Student: The target is a DUF3168 domain-containing protein from Lysinibacillus.

Target sequence: MALPFIELQRAVYQRLSNDAALLNLVAGVYDHVTEDTPFPFVYLGEPILNIDQEVKIEEIAEETIAIHVYHNQATSGEYGNKKVYEIIEAIHEALRYKMAIQSYEILQVTPREPRVLDDIDNVQKHGVITYKYKLLKTK

Starting nanobody: QVQLQESGGGLVEAGGSLRLSCLGSGLYSSLHDMGWFRQAPGKEREFVASISTIVGITNYADSVKGRFTISRDNAKNTVYLQMSSLKPEDTAVYYCAGRTWDQQIVWGQGTQVTVSS

Modelled complex:
């Protein structure tokens, strides 16, 4: 059974990486970061796959994708939550419409309320928005 | 629910090195950020270093930049603080800390670092 998290992850990454409004707000969209990664950036974290015991005739899977935003207030001089919320809003708009993915149909997309957090150093801002996808295997 | 336990403290001569470890147990994934703070006698607890548990990006207090290095080993749920070029003013109780997704701070019990002249 092919797992849906690779296909959905790729589609989300491609959609965000090609969205002009988002790219005007961030240095880049990454699925891998290093110490040299410029702020602000979007990080596409590892998905959480929730497959229980499945309908034998139809394979329905749920996959949760967490999308992370990092902003460094000290290097930018921009303080507060505004920049992070602008980036989150752009992410939400970029993912508003259904994506085509291989071997699966997206039945439902449920966004979870975004959160903006202070890191322990109180200098970095960390945003997270999570999407739960309900998927039906088509092949 | 998550518990943090420091180790590696001790007595060291000025100019020496020491490595602190912070082992997380329980619901470790509840932490999005971890770091080290320290408190010298009669002073307030101060930030030393931090690392994101998600992306691994680090931050340091100016007083330790270039001398201390924070790192993580996700397979062991452990964060390290490598301290070098130690000075008597680095003497303090060092606390491991983590920040949860609901903005609470979890503290370890602390480990004493003493730097003799």
């Amino acid at each position: 059974m092919a797992l849906p998290f690779i296909e959905l992850q790729r589609a989300v990454y491609q959609r965000l990486s090609n969205d002009a409004a988002l790219l005007n707000l961030v240095a880049g969209v990454y699925d891998h970061v290093t110490e040299d990664t410029p702020f602000p950036f979007v990080y596409l974290g590892e998905p959480i796959l929730n497959i229980d015991q499945e309908v034998k005739i139809e394979e329905i899977a749920e996959e949760t994708i967490a999308i992370h935003v990092y902003h460094n207030q000290a290097t930018s001089g921009e303080y507060g939550n505004k920049k992070v919320y602008e980036i989150i809003e752009a992410i939400h708009e970029a993912l508003r419409y259904k994506m085509a993915i291989q071997s699966y149909e997206i039945l439902q997309v449920t966004p979870r309320e975004p959160r903006v957090l202070d890191d322990i150093d109180n200098v970095q801002k960390h945003g997270v928005i999570t999407y739960k996808y309900k998927l039906l295997k088509t092949k | 629910q998550v518990q943090l336990q420091e180790s590696g403290g001790g007595l060291v001569e000025a100019g020496g090195s020491l490595r602190l470890s912070c082992l997380g147990s329980g619901l470790y994934s509840s932490l999005h950020d971890m770091g080290w703070f320290r408190q010298a006698p009669g002073k307030e607890r101060e930030f030393v270093a931090s690392i994101s548990t998600i992306v691994g990006i680090t931050n340091y207090a100016d007083s330790v930049k270039g001398r201390f290095t924070i790192s993580r080993d996700n397979a062991k749920n452990t964060v390290y603080l490598q301290m070098s070029s130690l000075k008597p003013e680095d003497t303090a109780v060092y606390y491991c800390a983590g920040r949860t997704w609901d903005q609470q701070i979890v503290w370890g019990q602390g480990t004493q670092v003493t730097v003799s002249s």

Tutor: Every structure and binding outcome here comes from computation, not from experiment.

Student: Numbering each chain sequentially, what does I54P do in the nanobody's CDR2?

Tutor: The mutant is predicted to bind far more weakly. Ile54 rests against the target's Tyr43 and His68, and with proline there is no reliable model of the complex. Proline offers less hydrophobic reach and restricts the backbone, so it may both weaken that contact and distort the loop. The starting design remains the parent.

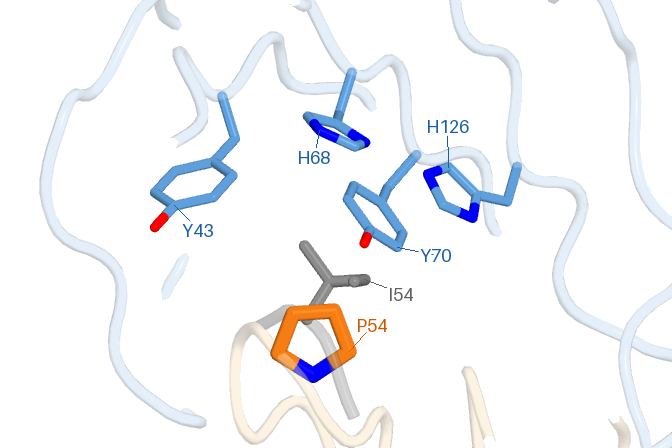
I54P beside target Tyr43, His68, Tyr70 and His126, with the old side chain gray, the new one orange and target residues blue. Only one of the repeated predictions is pictured each time, with dashes for its possible hydrogen bonds; the text follows the consensus of the predictions, so the two can differ.

Student: What about G56K/Q103H?

Tutor: Predicted affinity is lower. In CDR2, Gly56 only grazes the target's Glu35, and lysine reaches the edge of Thr34 as well but forms no salt bridge. In CDR3, His103 lies against target Leu117 just as glutamine does. These contacts don't explain the loss or show which swap causes it.

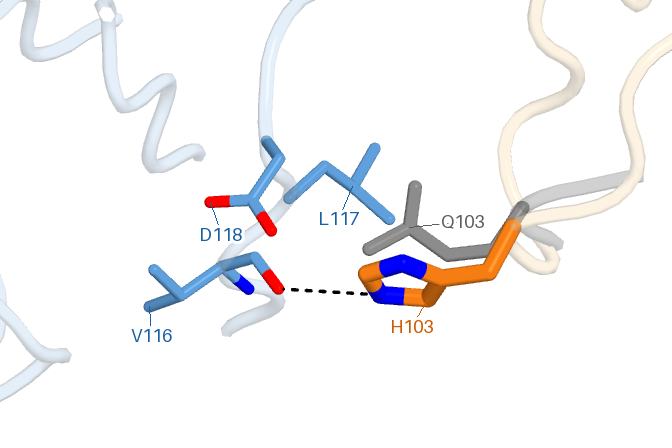
Q103H with target Val116, Leu117 and Asp118.

Student: And V55L, which adds a single carbon?

Tutor: The modelled interface deteriorates sharply. Val55 in CDR2 nestles among the target's Val33, Tyr43 and Tyr70, whereas the leucine mutant cannot be placed with confidence. Both side chains are hydrophobic, so shape is the likely issue: leucine is longer and branches farther from the backbone.

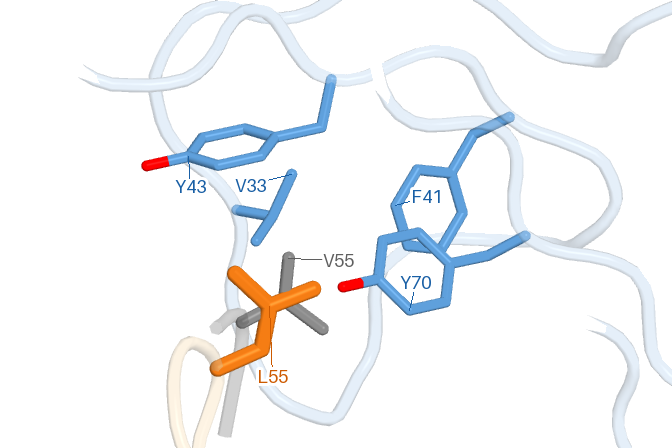
V55L among target Val33, Phe41, Tyr43 and Tyr70.

Student: How does S50A fare?

Tutor: Predicted binding is essentially unchanged. Serine and alanine at this CDR2 position both just brush the target's Ile120 and Asp121, so the hydroxyl seems to contribute little in this pose. Elsewhere, the binder's Arg99 loses its hydrogen bond to the backbone of target Asp118, at no evident cost. The parent keeps Ser50.

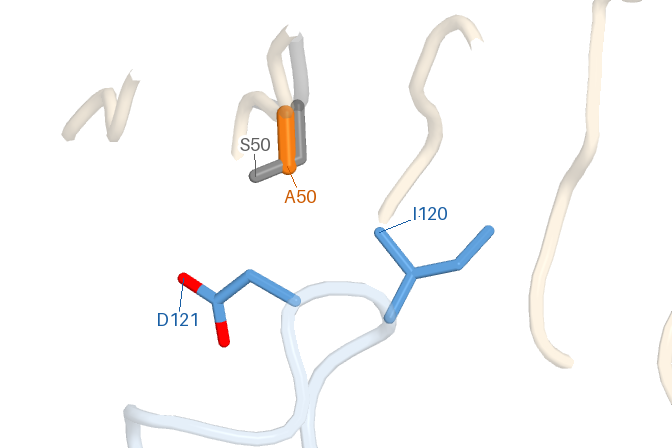
S50A near target Ile120 and Asp121.

Student: What happens with H32Y/W101P?

Tutor: This pair is predicted to bind more weakly. His32 in CDR1 touches the target's Leu117 and hydrogen-bonds to Asp119; tyrosine keeps Leu117 but trades Asp119 for contact with His126 and Val128. In CDR3, Pro101 retains the backbone hydrogen bond to target Arg115 but lacks tryptophan's packing against Leu117 and His126. Either loss could matter, and new contacts from the binder's Arg99 and Gln103 evidently don't compensate.

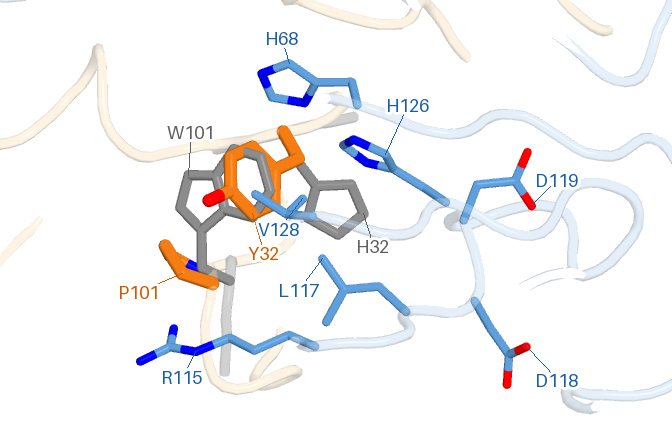
H32Y/W101P with target residues including Arg115, Leu117, Asp119, His126 and Val128.

Student: Suppose we take A97Y, at the base of CDR3?

Tutor: Predicted affinity is much lower. Ala97 sits at the fringe of the target's Ile120, and tyrosine leaves the binding mode uncertain. A light contact need not mean spare room: the ring may crowd the target or the nanobody's own framework.

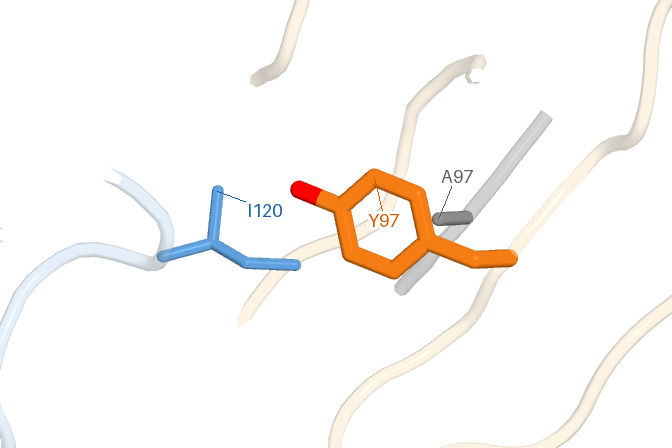
A97Y next to target Ile120.

Student: What do the neighbouring CDR2 swaps T58N/N59Y give?

Tutor: Predicted binding is reduced. Thr58 and its replacement both make only glancing contact with the target's Glu35. Asn59 hydrogen-bonds to target Asp121, while tyrosine leans on Phe39 and Gln124 instead, and the binder's Ile57 picks up Thr34 and Glu35. The added packing may be worth less than the lost polar bond, though the swaps cannot be separated.

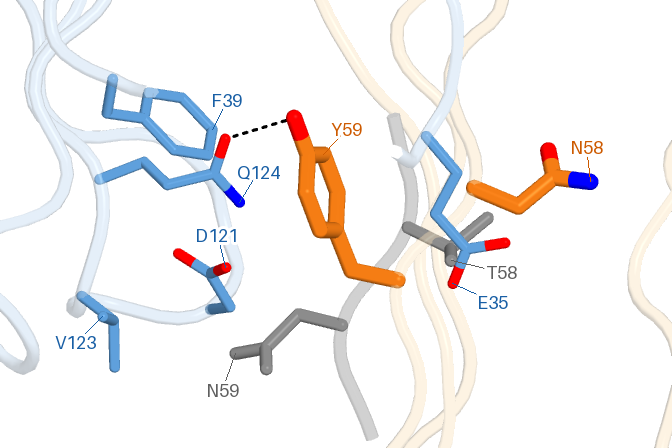
T58N/N59Y with target Glu35, Phe39, Asp121, Val123 and Gln124.

Student: And R99Y in CDR3?

Tutor: The mutant is predicted to bind much more weakly, and no dependable pose emerges. Arg99 donates hydrogen bonds to the target's Asp118 backbone and to Asn122, along a stretch rich in aspartates. A flexible, positive side chain with several donors suits that setting, and a stiff, neutral ring probably cannot stand in for it.

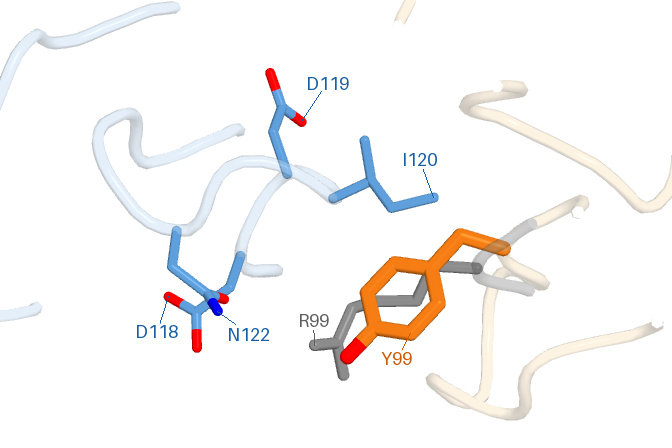
R99Y beside target Asp118, Asp119, Ile120 and Asn122.

Student: What is the result of S52V/Q103W?

Tutor: The modelled interface deteriorates badly. In the parent, Ser52 of CDR2 hydrogen-bonds to the target's Tyr70 and Gln103 lies against Leu117. Valine cannot make that bond, and tryptophan is much bulkier than glutamine, but the mutant's placement is too uncertain to blame either.

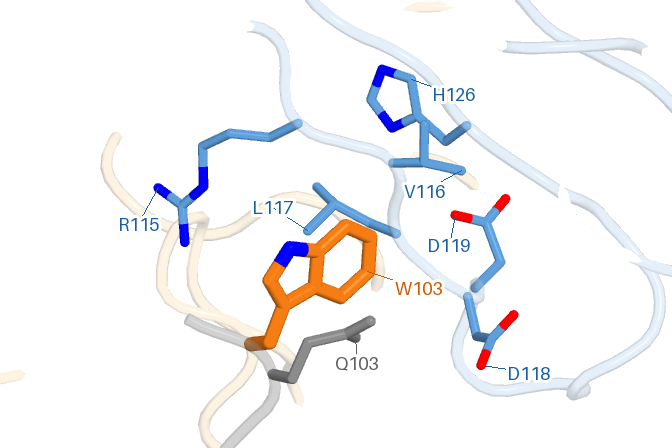
Q103W, with the mutant laid onto the parent's pose, near target residues including Val116, Leu117 and Asp118.

Student: How about G56M/G98P?

Tutor: Predicted binding is greatly reduced, with no trustworthy arrangement of the two chains. Gly56 hardly meets the target's Glu35, and Gly98 in CDR3 hardly meets Ile120, so there is little contact to lose. Glycine permits backbone angles that other residues disfavor, proline above all, so one or both loops may lose their shape.

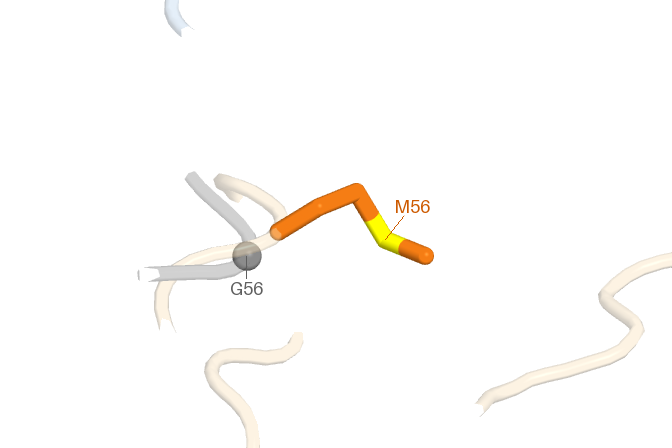
G56M, with no target residue close enough to be drawn.

Student: What comes of H32V/T58K?

Tutor: Predicted affinity is lower. Lys58 turns a marginal contact into a salt bridge with the target's Glu35. However, Val32 keeps only Leu117, giving up histidine's hydrogen bond to target Asp119, and the binder's Ser52 loses its bond to target Tyr70. An exposed salt bridge competes with water and may be too small a gain to offset such losses.

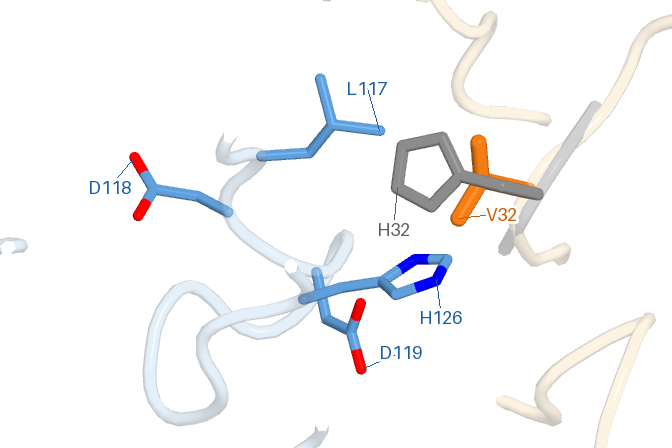
H32V with target Leu117, Asp118, Asp119 and His126.

Student: And D33T/W101Y?

Tutor: This mutant is predicted to bind far more tightly, and it becomes the parent. Asp33 in CDR1 contacts the target's Ile120 but holds a negative charge close to Asp119. Neutral threonine hydrogen-bonds to Asp119 instead, plausibly turning repulsion into attraction. Tyr101 stays against target Leu117, without tryptophan's contacts to Arg115 and His126.

The binder's Ser50 now also bonds to target Asp119, His32 to the Asp118 backbone, and framework Phe47 meets Ile120. The gain comes even though Ser52 lets go of target Tyr70, and Ile54 of Tyr43 and His68. This comparison alone cannot divide the credit between the swaps.

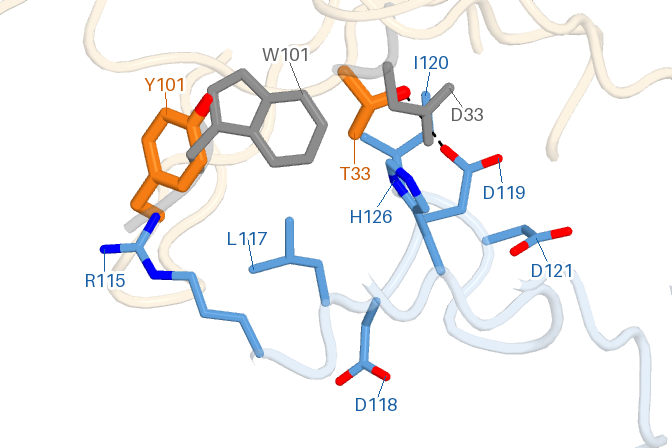
D33T/W101Y with target residues including Arg115, Leu117, Asp119, Ile120 and His126.

Student: On that parent, what does S50N do?

Tutor: The modelled interface deteriorates markedly. Like serine, asparagine hydrogen-bonds to the target's Asp119 and touches Ile120, so the local contacts don't explain it. Farther off, the binder's His32 loses its bond to the target's Asp118 backbone, and CDR2 exchanges several aromatic partners. Since alanine is tolerated in the starting design, the position may simply need something small.

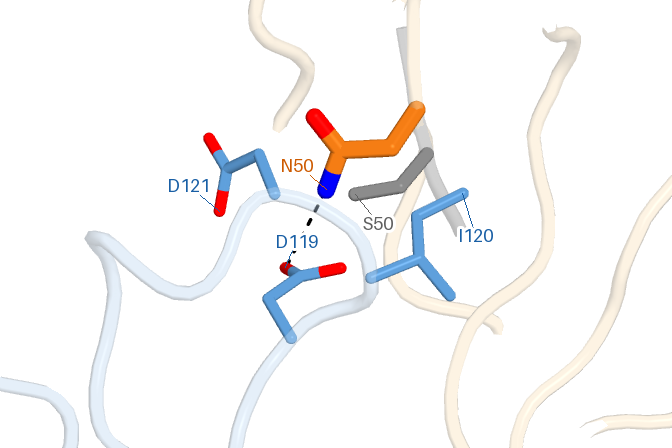
S50N beside target Asp119, Ile120 and Asp121.

Student: What about H32Y/I57L?

Tutor: Predicted binding is reduced. Tyr32 preserves histidine's contact with the target's Leu117 and its bond to the Asp118 backbone. In CDR2, Ile57 reaches target Val33, Phe41, Tyr43 and Tyr70, whereas leucine meets only Phe39 and Phe41, and the binder's Asn59 loses its bond to target Asp119. That points toward a poorer fit at position 57, but neither swap is tested alone.

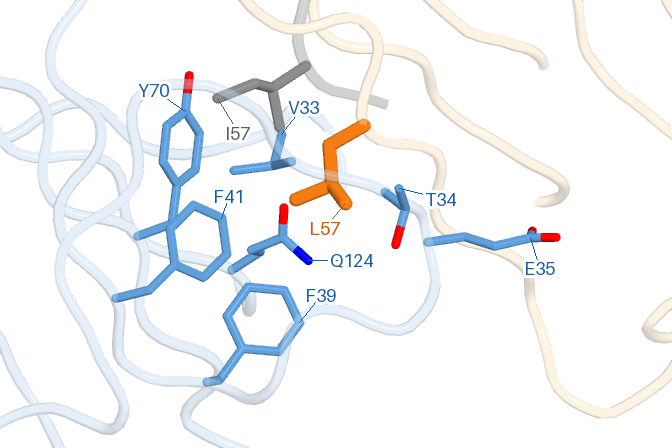
I57L among target residues including Val33, Phe39, Phe41 and Tyr70.

Student: And Q103N, which shortens the side chain by one carbon?

Tutor: Predicted affinity is far lower. Gln103 now hydrogen-bonds to both the backbone and side chain of the target's Asp118, and asparagine does the same while also touching Leu117. Across the interface, the binder's Ile57 loses target Tyr43 and Tyr70, though other CDR2 contacts appear. A shorter reach might pull the nanobody out of position, but the contacts don't account for so large a drop.

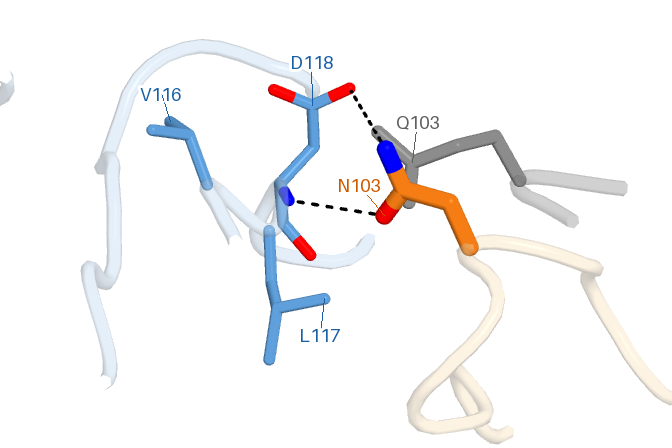
Q103N with target Val116, Leu117 and Asp118.

Student: What if T33D restores the aspartate while Tyr101 stays?

Tutor: The mutant is predicted to bind more weakly. Asp33 again puts its charge beside the target's Asp119, and the pose shifts. The binder's Ser50 loses its bond to target Asp119, His32 its bond to the Asp118 backbone, and Phe47 its contact with Ile120. This isolates position 33: threonine itself helps, probably by replacing a like charge with a hydrogen-bond donor. The parent keeps Thr33.

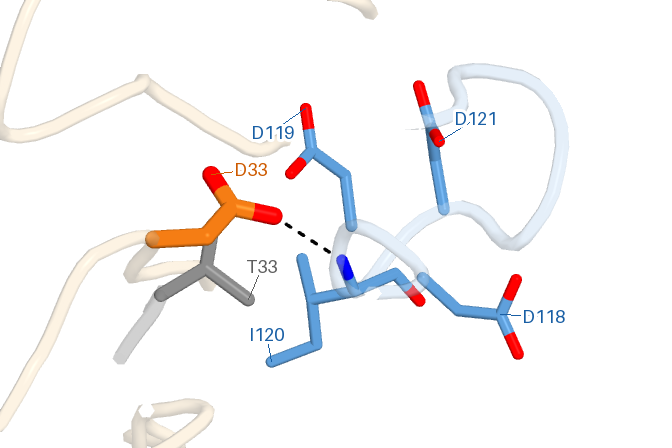
T33D near target Asp118, Asp119, Ile120 and Asp121.

Student: How does S52R turn out?

Tutor: The modelled interface improves, making this mutant the parent. Ser52 by now only skims the target's Tyr70 and His126. Arginine stretches along Tyr70, forms a salt bridge with Asp119 and hydrogen-bonds to Gln124. Its long stem and charged tip seem well matched to a spot where an aromatic ring adjoins an acid. Amid some reshuffling of CDR2 contacts, the binder's Ile54 also regains target Tyr43 and His68.

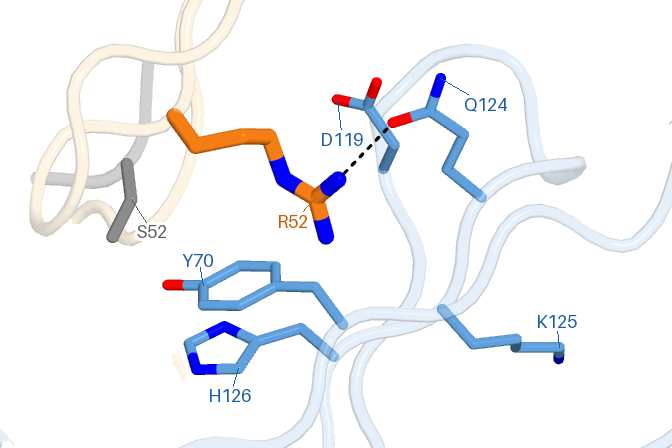
S52R with target Tyr70, Asp119, Gln124, Lys125 and His126.

Student: And G56D?

Tutor: Predicted binding is reduced, so Gly56 stays. Aspartate makes only faint contact with the target's Thr34 and Glu35, while the binder's Thr58 loses a backbone hydrogen bond to Glu35 and Ile54 slips off target Tyr43. Charge repulsion could contribute, but the mutants with lysine or methionine here also fare poorly, albeit with second swaps. A need for glycine's backbone freedom would fit them all.

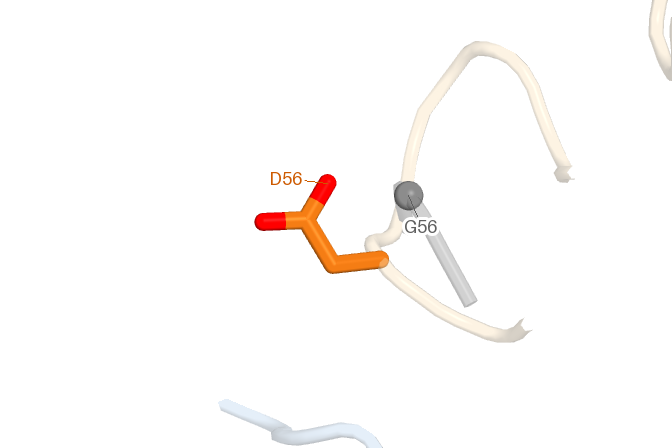
G56D, with no target residue near enough to appear.

Student: Which design comes out best overall?

Tutor: The one carrying D33T/S52R/W101Y. It is predicted to bind far more tightly than the starting nanobody, and its interface is modelled with confidence.

Final nanobody: QVQLQESGGGLVEAGGSLRLSCLGSGLYSSLHTMGWFRQAPGKEREFVASIRTIVGITNYADSVKGRFTISRDNAKNTVYLQMSSLKPEDTAVYYCAGRTYDQQIVWGQGTQVTVSS

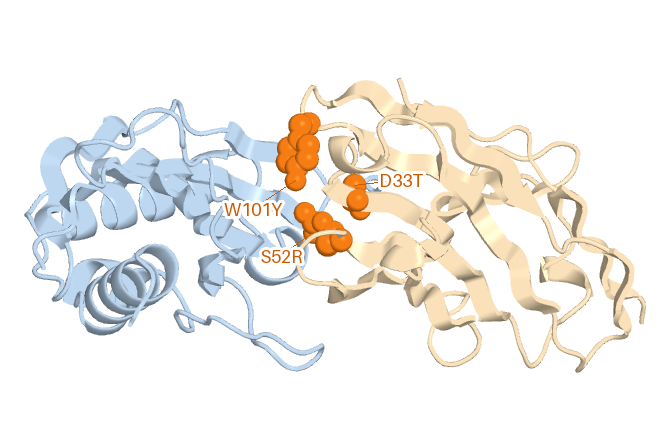
The whole final complex, with the target pale blue, the binder pale orange and the side chains that differ from the start as orange spheres.

Student: So what does this target want from a binder?

Tutor: The predictions favor hydrogen-bond donors and positive charge around the target's acidic stretch from Asp118 to Asp121. Its Asp119 is the hub, engaged by the binder's neutral Thr33, small Ser50, Asn59 and long, positive Arg52. The binder's Arg99 and Gln103 hold target Asp118, with arginine's charge and glutamine's length apparently important.

They also favor closely fitted hydrophobic groups. The binder's branched Ile54, Val55 and Ile57 cover the largely aromatic patch of target Val33, Phe39, Phe41, Tyr43, His68 and Tyr70. Framework Phe37 and Phe47 meet target Ile120, while the rings of the binder's His32 and Tyr101 rest on target Leu117.

What the predictions disfavor is a negative charge at binder position 33, extra bulk at 50, 55 or 97, proline at 54, tyrosine at 99, a shorter amide at 103, and replacing Gly56. Even a swap as conservative as valine to leucine can carry a large predicted cost, so shape needs as much attention as chemistry.